# Side-chain swaps in an antibody Fv modelled against a Thermoproteaceae nucleotidyl transferase domain

Target, a polymerase nucleotidyl transferase domain-containing protein from Thermoproteaceae: MDKWIEIAKAREGEIRARVKQYITERCPSADVVLFGSRARGDYHALSDWDLAIITPAGKYAVVHEEFGQAVYLPLSALNDILTSSMLILDIAHDGVLLCGKGDYWHILLKKVKEYVSEKGLIRTREGWYPAAAEQAL

Starting Fv: VH: EVKLEESGGGLVQPGGSMKLSCVASRFSFKYRAYNWVRQSPEKGLEWVAQINPESYDYATHYAESVKGRFTISRDDSKSSVYLQMNNLRAEDTGIYYCTGSTFDNWGQGTLVTVSA VL: DIVMTQAAPSVPVTPGESVSISCRSSKSLLFFELFNELYWFLQRPGQSPQLLIYRADNRHSGVPDRFSGSGSGTAFTLRISRVEAEDVGVYYCMQNLQVPRTFGAGTKLELK

Modelled complex:
């Protein structure tokens, strides 16, 4: 019984070390943002580590890692991504900057704020909806 | 490269007012939070106030010892941060530094002396 | 508020020696279970503070490798190997986990 608890704690520790290394390696060239349940504080020990890797340029990608997901968000593609995905809205709403100078993260936040305002979106438990739809409830 | 330069310090009587300025040179000023930190022989280094960038609606935070008396502000077009200090007290005496949110760059400081 | 304690107000040293400076916090500085938000600064006489170590164990750019940080949670150490004359000054720890940001009282490194 105690041996199995020690193995589980060692595994959890290995994942945290990998996440920390993954983040640290990218800090010099990107802003790294934690999002999802861990950023909101409604997580458990087995919850995913959800990371956004924000750069000025590059390719948008969602990469599945052992620890969770890494979402690569180039600012150069942000307008296109906003028209096709609500994920960036959630990242902006919940996200916590973990490392980087913050310039890219704050640019993303401003663009999302403008987009949300322009489209009249509000956040509910079910997602992002126009304010007119909320009034109908 | 970041260069921060504080100014506006000097001698002031208790109950008086003073405004400090911090000018940043040629970098992405508008995307960053900024802090004032003061230093005195009695209290050492003491964080005073923070102002966030536009992306956080310029939200401000203050040390309890200065709330209601000090106001931090910024002007992104001038790459400047300000500290308006009112109802000054002897314990506000010190060197006031401007620094960014990662505390990796500090200005040279400006001396504020509150004395009768 | 998180209280930062540097128990030693000064540490005498001979050039070439190695020294350690301790800092403790009244609350864990661990941020999202990943990073300890503990920062070390050096203030040389007549100068502004300069960042040495961020997040407990990361050297700031341009800081010599004879400076190293360690510790986790509530107990932290700055180690200076082969102390040089230019290392004289006051060393401060700071927590950057929450507002108000708080500093230790400082530890003065003095030549014997």
């Amino acid at each position: 019984m105690d041996k199995w608890i020690e193995i589980a704690k060692a595994r959890e520790g290995e994942i945290r070390a990998r996440v920390k290394q993954y983040i640290t390696e990218r800090c010099p060239s990107a802003d790294v943002v934690l999002f999802g349940s861990r950023a909101r504080g409604d997580y458990h020990a087995l919850s995913d580590w959800d990371l956004a890797i924000i750069t000025p340029a590059g390719k948008y990608a969602v990469v599945h890692e052992e620890f969770g997901q890494a979402v690569y968000l180039p600012l150069s593609a942000l307008n296109d991504i906003l028209t096709s995905s609500m994920l960036i809205l959630d990242i902006a709403h919940d996200g916590v900057l973990l490392c980087g100078k913050g310039d890219y993260w704050h640019i993303l936040l401003k663009k999302v704020k403008e987009y949300v305002s322009e489209k009249g979106l509000i956040r509910t438990r079910e997602g992002w909806y126009p304010a007119a739809a909320e009034q109908a409830l | 490269e970041v260069k921060l330069e504080e100014s506006g310090g000097g001698l002031v009587q208790p109950g008086g007012s003073m405004k400090l300025s911090c000018v940043a040179s040629r970098f992405s000023f508008k995307y960053r939070a900024y802090n004032w930190v003061r230093q005195s022989p009695e209290k050492g280094l003491e964080w005073v106030a923070q102002i966030n960038p536009e992306s956080y609606d310029y939200a401000t935070h203050y040390a309890e010892s200065v709330k209601g008396r000090f106001t931090i502000s910024r002007d992104d077009s001038k790459s400047s941060v300000y500290l308006q200090m009112n109802n000054l007290r002897a314990e506000d005496t010190g060197i006031y530094y401007c620094t960014g949110s990662t505390f990796d760059n500090w200005g040279q400081g400006t001396l504020v002396t509150v004395s009768a | 508020d998180i209280v930062m304690t540097q128990a030693a107000p000064s540490v005498p040293v001979t050039p070439g020696e190695s020294v350690s400076i301790s800092c403790r916090s009244s609350k864990s500085l661990l941020f999202f279970e990943l990073f300890n938000e503990l920062y070390w600064f050096l203030q040389r006489p007549g100068q502004s503070p300069q960042l040495l170590i961020y997040r407990a164990d990361n050297r700031h750019s341009g800081v010599p490798d004879r400076f190293s940080g360690s510790g986790s949670g509530t107990a932290f150490t700055l180690r200076i190997s082969r102390v040089e004359a230019e290392d004289v000054g006051v060393y401060y720890c700071m927590q950057n986990l929450q507002v108000p940001r708080t500093f230790g009282a400082g530890t003065k490194l003095e030549l014997k």

Binder residues are labelled HC (heavy chain) or LC (light chain), and unlabelled residues belong to the target. Numbering is sequential along each chain.

The site has two parts. CDR-H1 and CDR-H2 face a target helix running through Asp103, His106, Ile107, Leu109, Lys110 and Lys113. CDR-L1 meets a hydrophobic patch including target Val19, Ile23, Leu34, Trp49 and Val96, with charged residues nearby.

All structures and binding outcomes here are computational predictions, and none has been measured.

## Round 1

LC Phe32Trp and LC Glu33Phe, both in CDR-L1, have a strongly negative predicted effect. In the starting design, LC Phe32 rests against target Leu34 and Val96, while LC Glu33 hydrogen-bonds to Tyr43 despite the nearby like charge of Glu12. The variant cannot be placed reliably. Two bulkier neighbours may crowd the loop, and phenylalanine cannot supply the glutamate's hydrogen bond. The starting design remains the parent sequence.

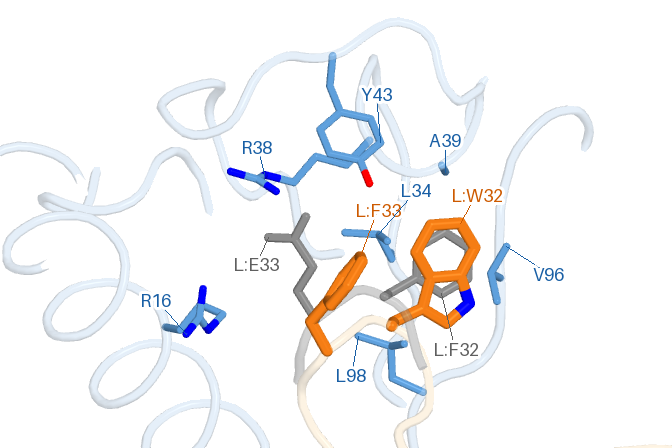
LC Phe32Trp and LC Glu33Phe near target Leu34, Tyr43 and Val96, with old side chains gray, new ones orange and target residues blue. In every panel, a dashed line is a polar contact in that particular model; only those that persist from model to model count as bonds in the text.

## Round 2

With HC Ser28Arg in CDR-H1 and HC Pro53Ser in CDR-H2, the modelled interface deteriorates. HC Ser28 normally hydrogen-bonds to Asp103, and HC Pro53 lies against His106. Arginine could in principle pair with the aspartate, but no dependable pose emerges to show it. Losing proline's rigidity is one possible cost. Neither swap is kept.

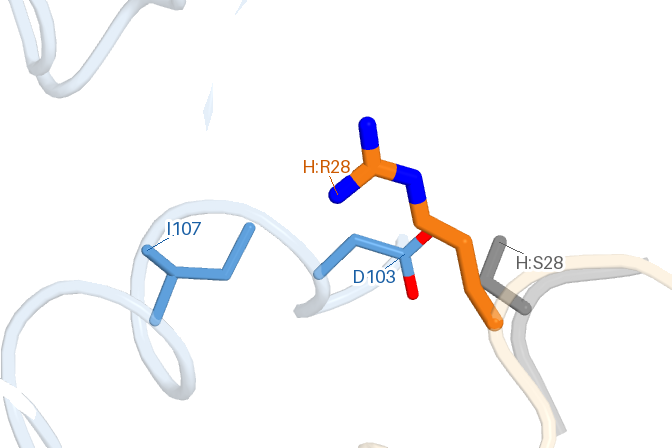
HC Ser28Arg beside target Asp103 and Ile107.

## Round 3

HC Lys30Glu in CDR-H1 and LC Phe31Arg in CDR-L1 improve the modelled interface. HC position 30 makes no persistent contact before or after, and LC position 31 gives up its packing against Val96. Elsewhere, LC Phe32 gains contact with Leu98, while HC Arg32 no longer lies against Lys101. These contacts do not readily explain the gain. The variant becomes the parent sequence.

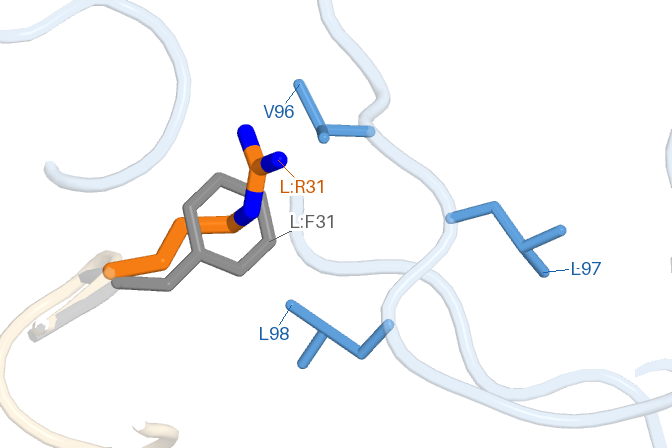
LC Phe31Arg beside target Val96, Leu97 and Leu98.

## Round 4

The predicted effect of HC Tyr31Met in CDR-H1 and HC Asp57Ser in CDR-H2 is negative. The tyrosine covers His106 and Ile107, whereas methionine meets Asp103 and Ile107. Serine reduces the salt bridge with Lys113 to a hydrogen bond. Losing either the aromatic packing or the charge pair could account for the decline, and both swaps are dropped.

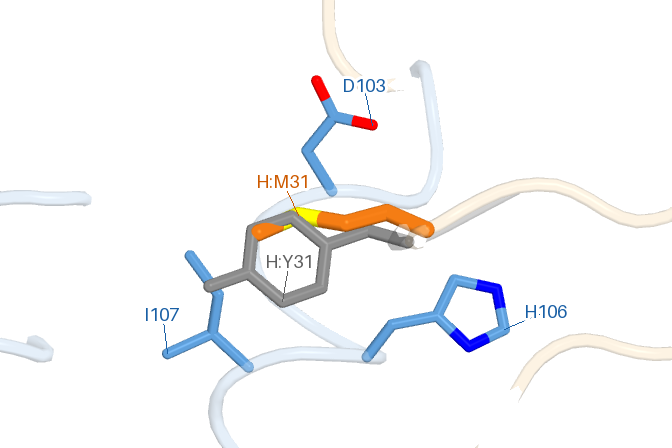
HC Tyr31Met with target Asp103, His106 and Ile107.

## Round 5

HC Ser55Leu, HC Tyr56Trp and LC Phe35Val enter together, and the modelled interface deteriorates sharply. In the parent sequence, both CDR-H2 residues sit against His106 and Leu109, with the serine hydrogen-bonded to His106 and the tyrosine to Trp105. LC Phe35, in CDR-L1, covers Lys20 and Ile23. The variant's placement is uncertain, so crowding at the helix and lost CDR-L1 packing are only plausible causes. All three swaps are discarded.

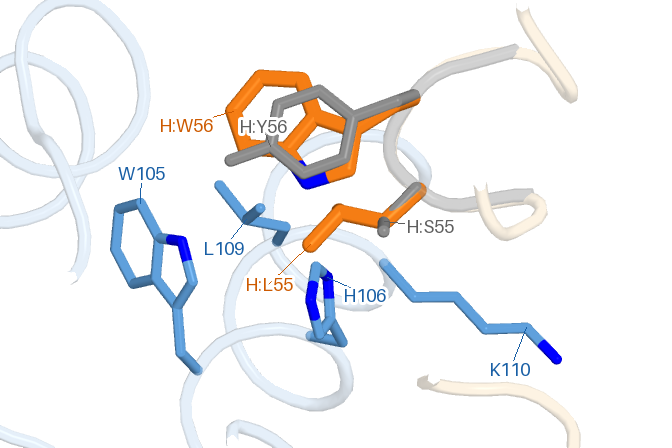
HC Tyr56Trp and HC Ser55Leu, overlaid on the parent pose, with target Trp105, His106, Leu109 and Lys110.

## Round 6

Pairing HC Asp57Ser with LC Arg55Glu in CDR-L2 gives a negative predicted effect. The salt bridge to Lys113 and the arginine's hydrogen bond to the Leu98 backbone both fade to glancing contacts. LC Arg31 gains a hydrogen bond to the Leu97 backbone and LC Asp57 pairs with Lys20, apparently without compensating. This second setback involving HC Asp57Ser suggests that the acid matters, without isolating it. The parent sequence stands.

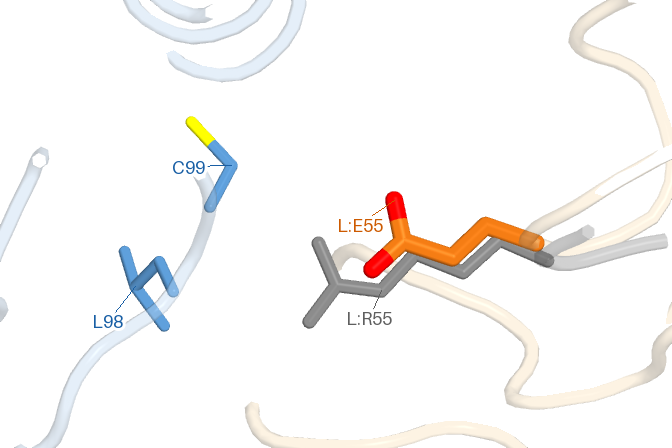
LC Arg55Glu next to target Leu98 and Cys99.

## Round 7

The modelled interface deteriorates markedly with HC Ser28His and LC Leu34Tyr. Beforehand, HC Ser28 bonds to Asp103, while LC Leu34 in CDR-L1 nestles among Arg16, Val19 and Trp49 and makes a backbone hydrogen bond with Lys20. Tyrosine may be too large or polar for that niche, but without a trustworthy pose the histidine cannot be ruled out. Neither is retained.

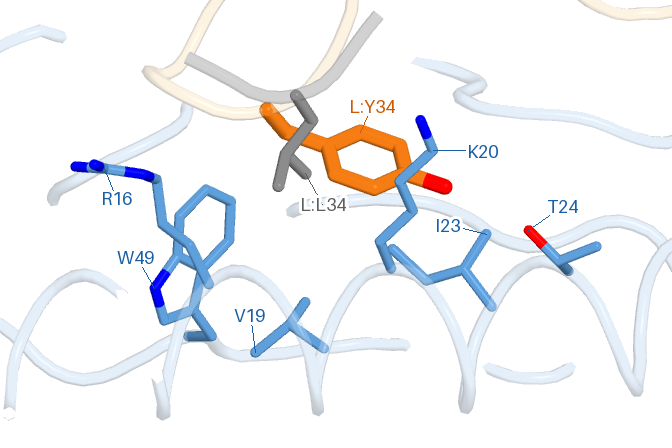
LC Leu34Tyr among target Arg16, Val19, Lys20 and Trp49.

## Round 8

HC Ser28Tyr, HC Ser101Pro and LC Phe32Ala together have a positive predicted effect. HC Tyr28 exchanges a hydrogen bond for ring packing across Asp103 and Ile107. HC Pro101 in CDR-H3 grazes Lys101, where serine had no lasting contact. LC Ala32 surrenders packing against target Leu34, Val96 and Leu98, only brushing Trp49 and Leu98.

Elsewhere, salt bridges form from HC Glu30 to Lys110 and from HC Asp104 to Lys101. HC Tyr31 also reaches Lys110, while LC Arg55 loses its bond to Leu98. Closer HC engagement may outweigh the LC losses, though no single swap can be credited. All three join the parent sequence.

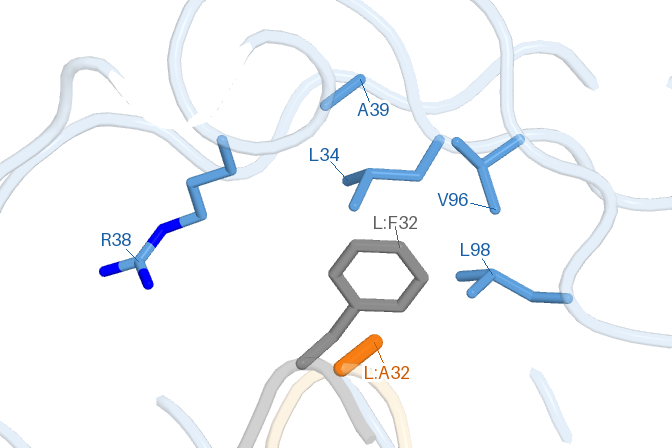
LC Phe32Ala near target Leu34, Val96 and Leu98.

## Round 9

After HC Tyr28Phe and the CDR-L2 swap LC Asp57Ser, the modelled interface deteriorates. Phenylalanine still covers Asp103 and Ile107, and LC position 57 has no consistent contact in either form. LC Arg55 regains its bond to the Leu98 backbone as LC Arg31 stops resting against that residue. The contacts offer no clear explanation, and the parent sequence is unchanged.

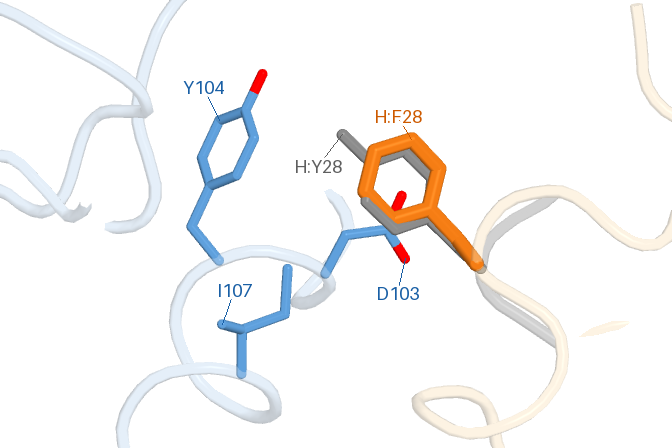
HC Tyr28Phe with target Asp103, Tyr104 and Ile107.

## Round 10

For HC Tyr28Pro with LC Glu33Gly, the predicted effect is negative. Proline keeps contact with Asp103 but not Ile107, and both HC Glu30 and HC Tyr31 lose Lys110. Glycine merely skims Arg16, forfeiting salt bridges to Arg16 and Arg38 and the hydrogen bond to Tyr43. That network seems worth more than relief from repulsion by Glu12. The swaps are set aside.

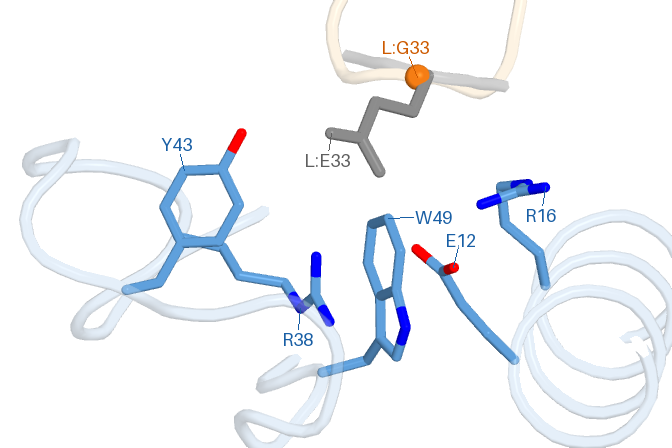
LC Glu33Gly amid target Glu12, Arg16, Arg38 and Tyr43.

## Round 11

The modelled interface improves with HC Tyr56Leu in CDR-H2 and HC Thr102His in CDR-H3. Leucine stays against His106 but gives up Leu109 and the hydrogen bond to Trp105. Where threonine only brushed Gly100 and Lys101, histidine lies against Lys101 and hydrogen-bonds to its backbone.

HC Ser55 gains packing with His106, and an unfavorable approach between HC Arg32 and Lys101 disappears. Against this, HC Asp104 loses its salt bridge and LC Arg31 its packing with Leu98. A better fit around Lys101 may explain the gain, although the swaps are not separated. Both pass into the parent sequence.

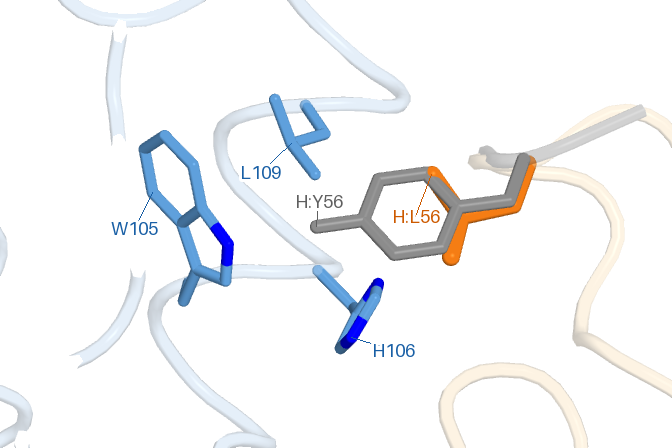
HC Tyr56Leu beside target Trp105, His106 and Leu109.

## Round 12

HC Glu30Tyr and HC Ser55Leu produce a large negative predicted effect. The swaps remove the acid that pairs with Lys110 and the small hydroxyl that bonds to His106 beside Leu109 and Lys110. No reliable pose results. Both variants carrying HC Leu55 fare badly, hinting at limited room there, though each has other changes. The parent sequence is kept.

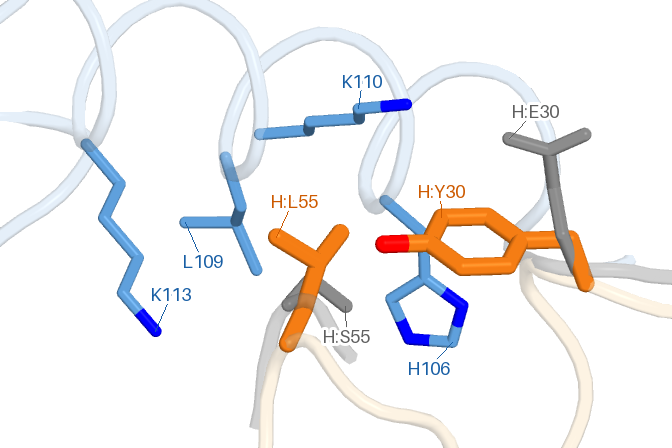
HC Ser55Leu and HC Glu30Tyr with target His106, Leu109, Lys110 and Lys113.

## Round 13

With HC Tyr28Trp and HC Arg32Asn, both in CDR-H1, the modelled interface deteriorates severely. Tryptophan preserves packing against Asp103 and Ile107, but asparagine offers Asp103 only a hydrogen bond in place of a salt bridge. HC Arg26 now pairs with Asp103, while HC Glu30 loses Lys110. Disturbed charge pairing is a plausible cause, as is the larger ring. Neither swap carries forward.

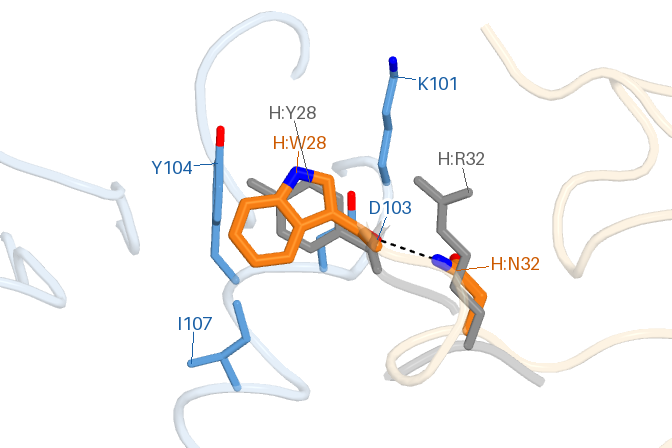
HC Tyr28Trp and HC Arg32Asn near target Lys101, Asp103, Tyr104 and Ile107.

## Round 14

The predicted effect of HC Tyr31Arg and HC Arg32Phe is strongly negative. In the parent sequence, the tyrosine spans His106, Ile107 and Lys110, and the arginine pairs with Asp103. The variant has no well-defined placement. Presumably it brings positive charge near Lys110 while depriving Asp103 of its partner. Both swaps are rejected.

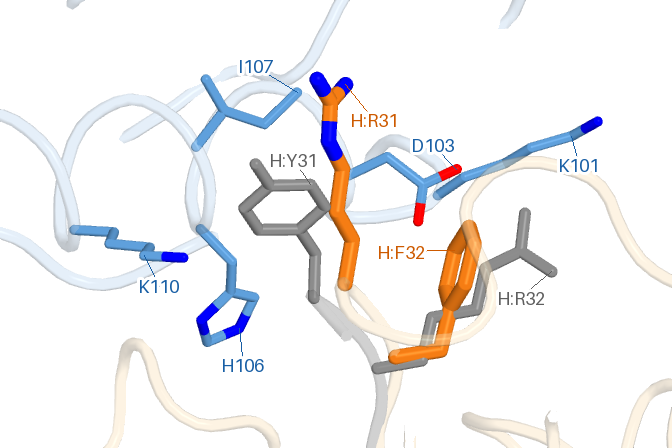
HC Tyr31Arg and HC Arg32Phe, overlaid on the parent pose, with target Asp103, His106, Ile107 and Lys110.

## Final design

The best design comes from round 11: VH: EVKLEESGGGLVQPGGSMKLSCVASRFYFEYRAYNWVRQSPEKGLEWVAQINPESLDYATHYAESVKGRFTISRDDSKSSVYLQMNNLRAEDTGIYYCTGPHFDNWGQGTLVTVSA VL: DIVMTQAAPSVPVTPGESVSISCRSSKSLLRAELFNELYWFLQRPGQSPQLLIYRADNRHSGVPDRFSGSGSGTAFTLRISRVEAEDVGVYYCMQNLQVPRTFGAGTKLELK

It carries HC Ser28Tyr, Lys30Glu, Tyr56Leu, Ser101Pro and Thr102His, together with LC Phe31Arg and Phe32Ala. Its interface is modelled with confidence and is predicted to be far better than the starting one.

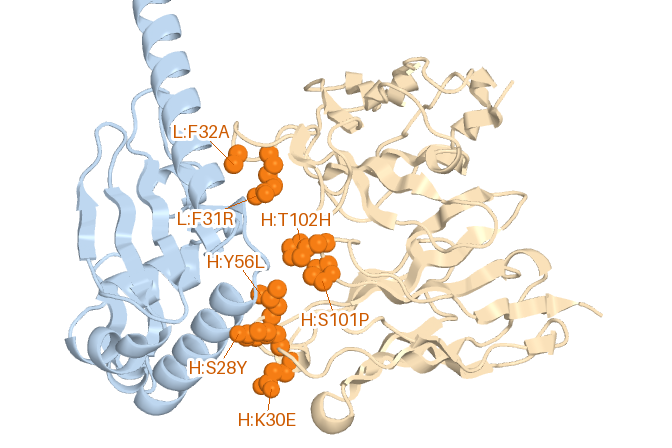
The final complex, with the target pale blue, the binder pale orange and side chains that differ from the start as orange spheres.

## What the target wants from a binder

Every round combines swaps, so individual preferences are inferred. Along the target helix, the predictions favor complementary charges: HC Arg32 for Asp103, HC Glu30 and HC Glu54 for Lys110, and HC Asp57 for Lys113. Between these, they favor tyrosines at HC positions 28 and 31 over Ile107, with compact HC Pro53 and HC Ser55 against His106. Leucine suffices at HC position 56, and HC His102 supplies packing and a hydrogen bond at Lys101.

In CDR-L1, the predictions favor an acid at LC position 33 for Arg16, Arg38 and Tyr43, followed by hydrophobic LC Leu34 against Trp49 and LC Phe35 against Ile23. LC Arg31 hydrogen-bonds to the backbone of Leu97 and Leu98, and alanine is tolerated at LC position 32.

The models disfavor combinations that remove these charge pairs, replace HC Tyr31, or add bulk at HC position 55 or LC positions 32 to 34.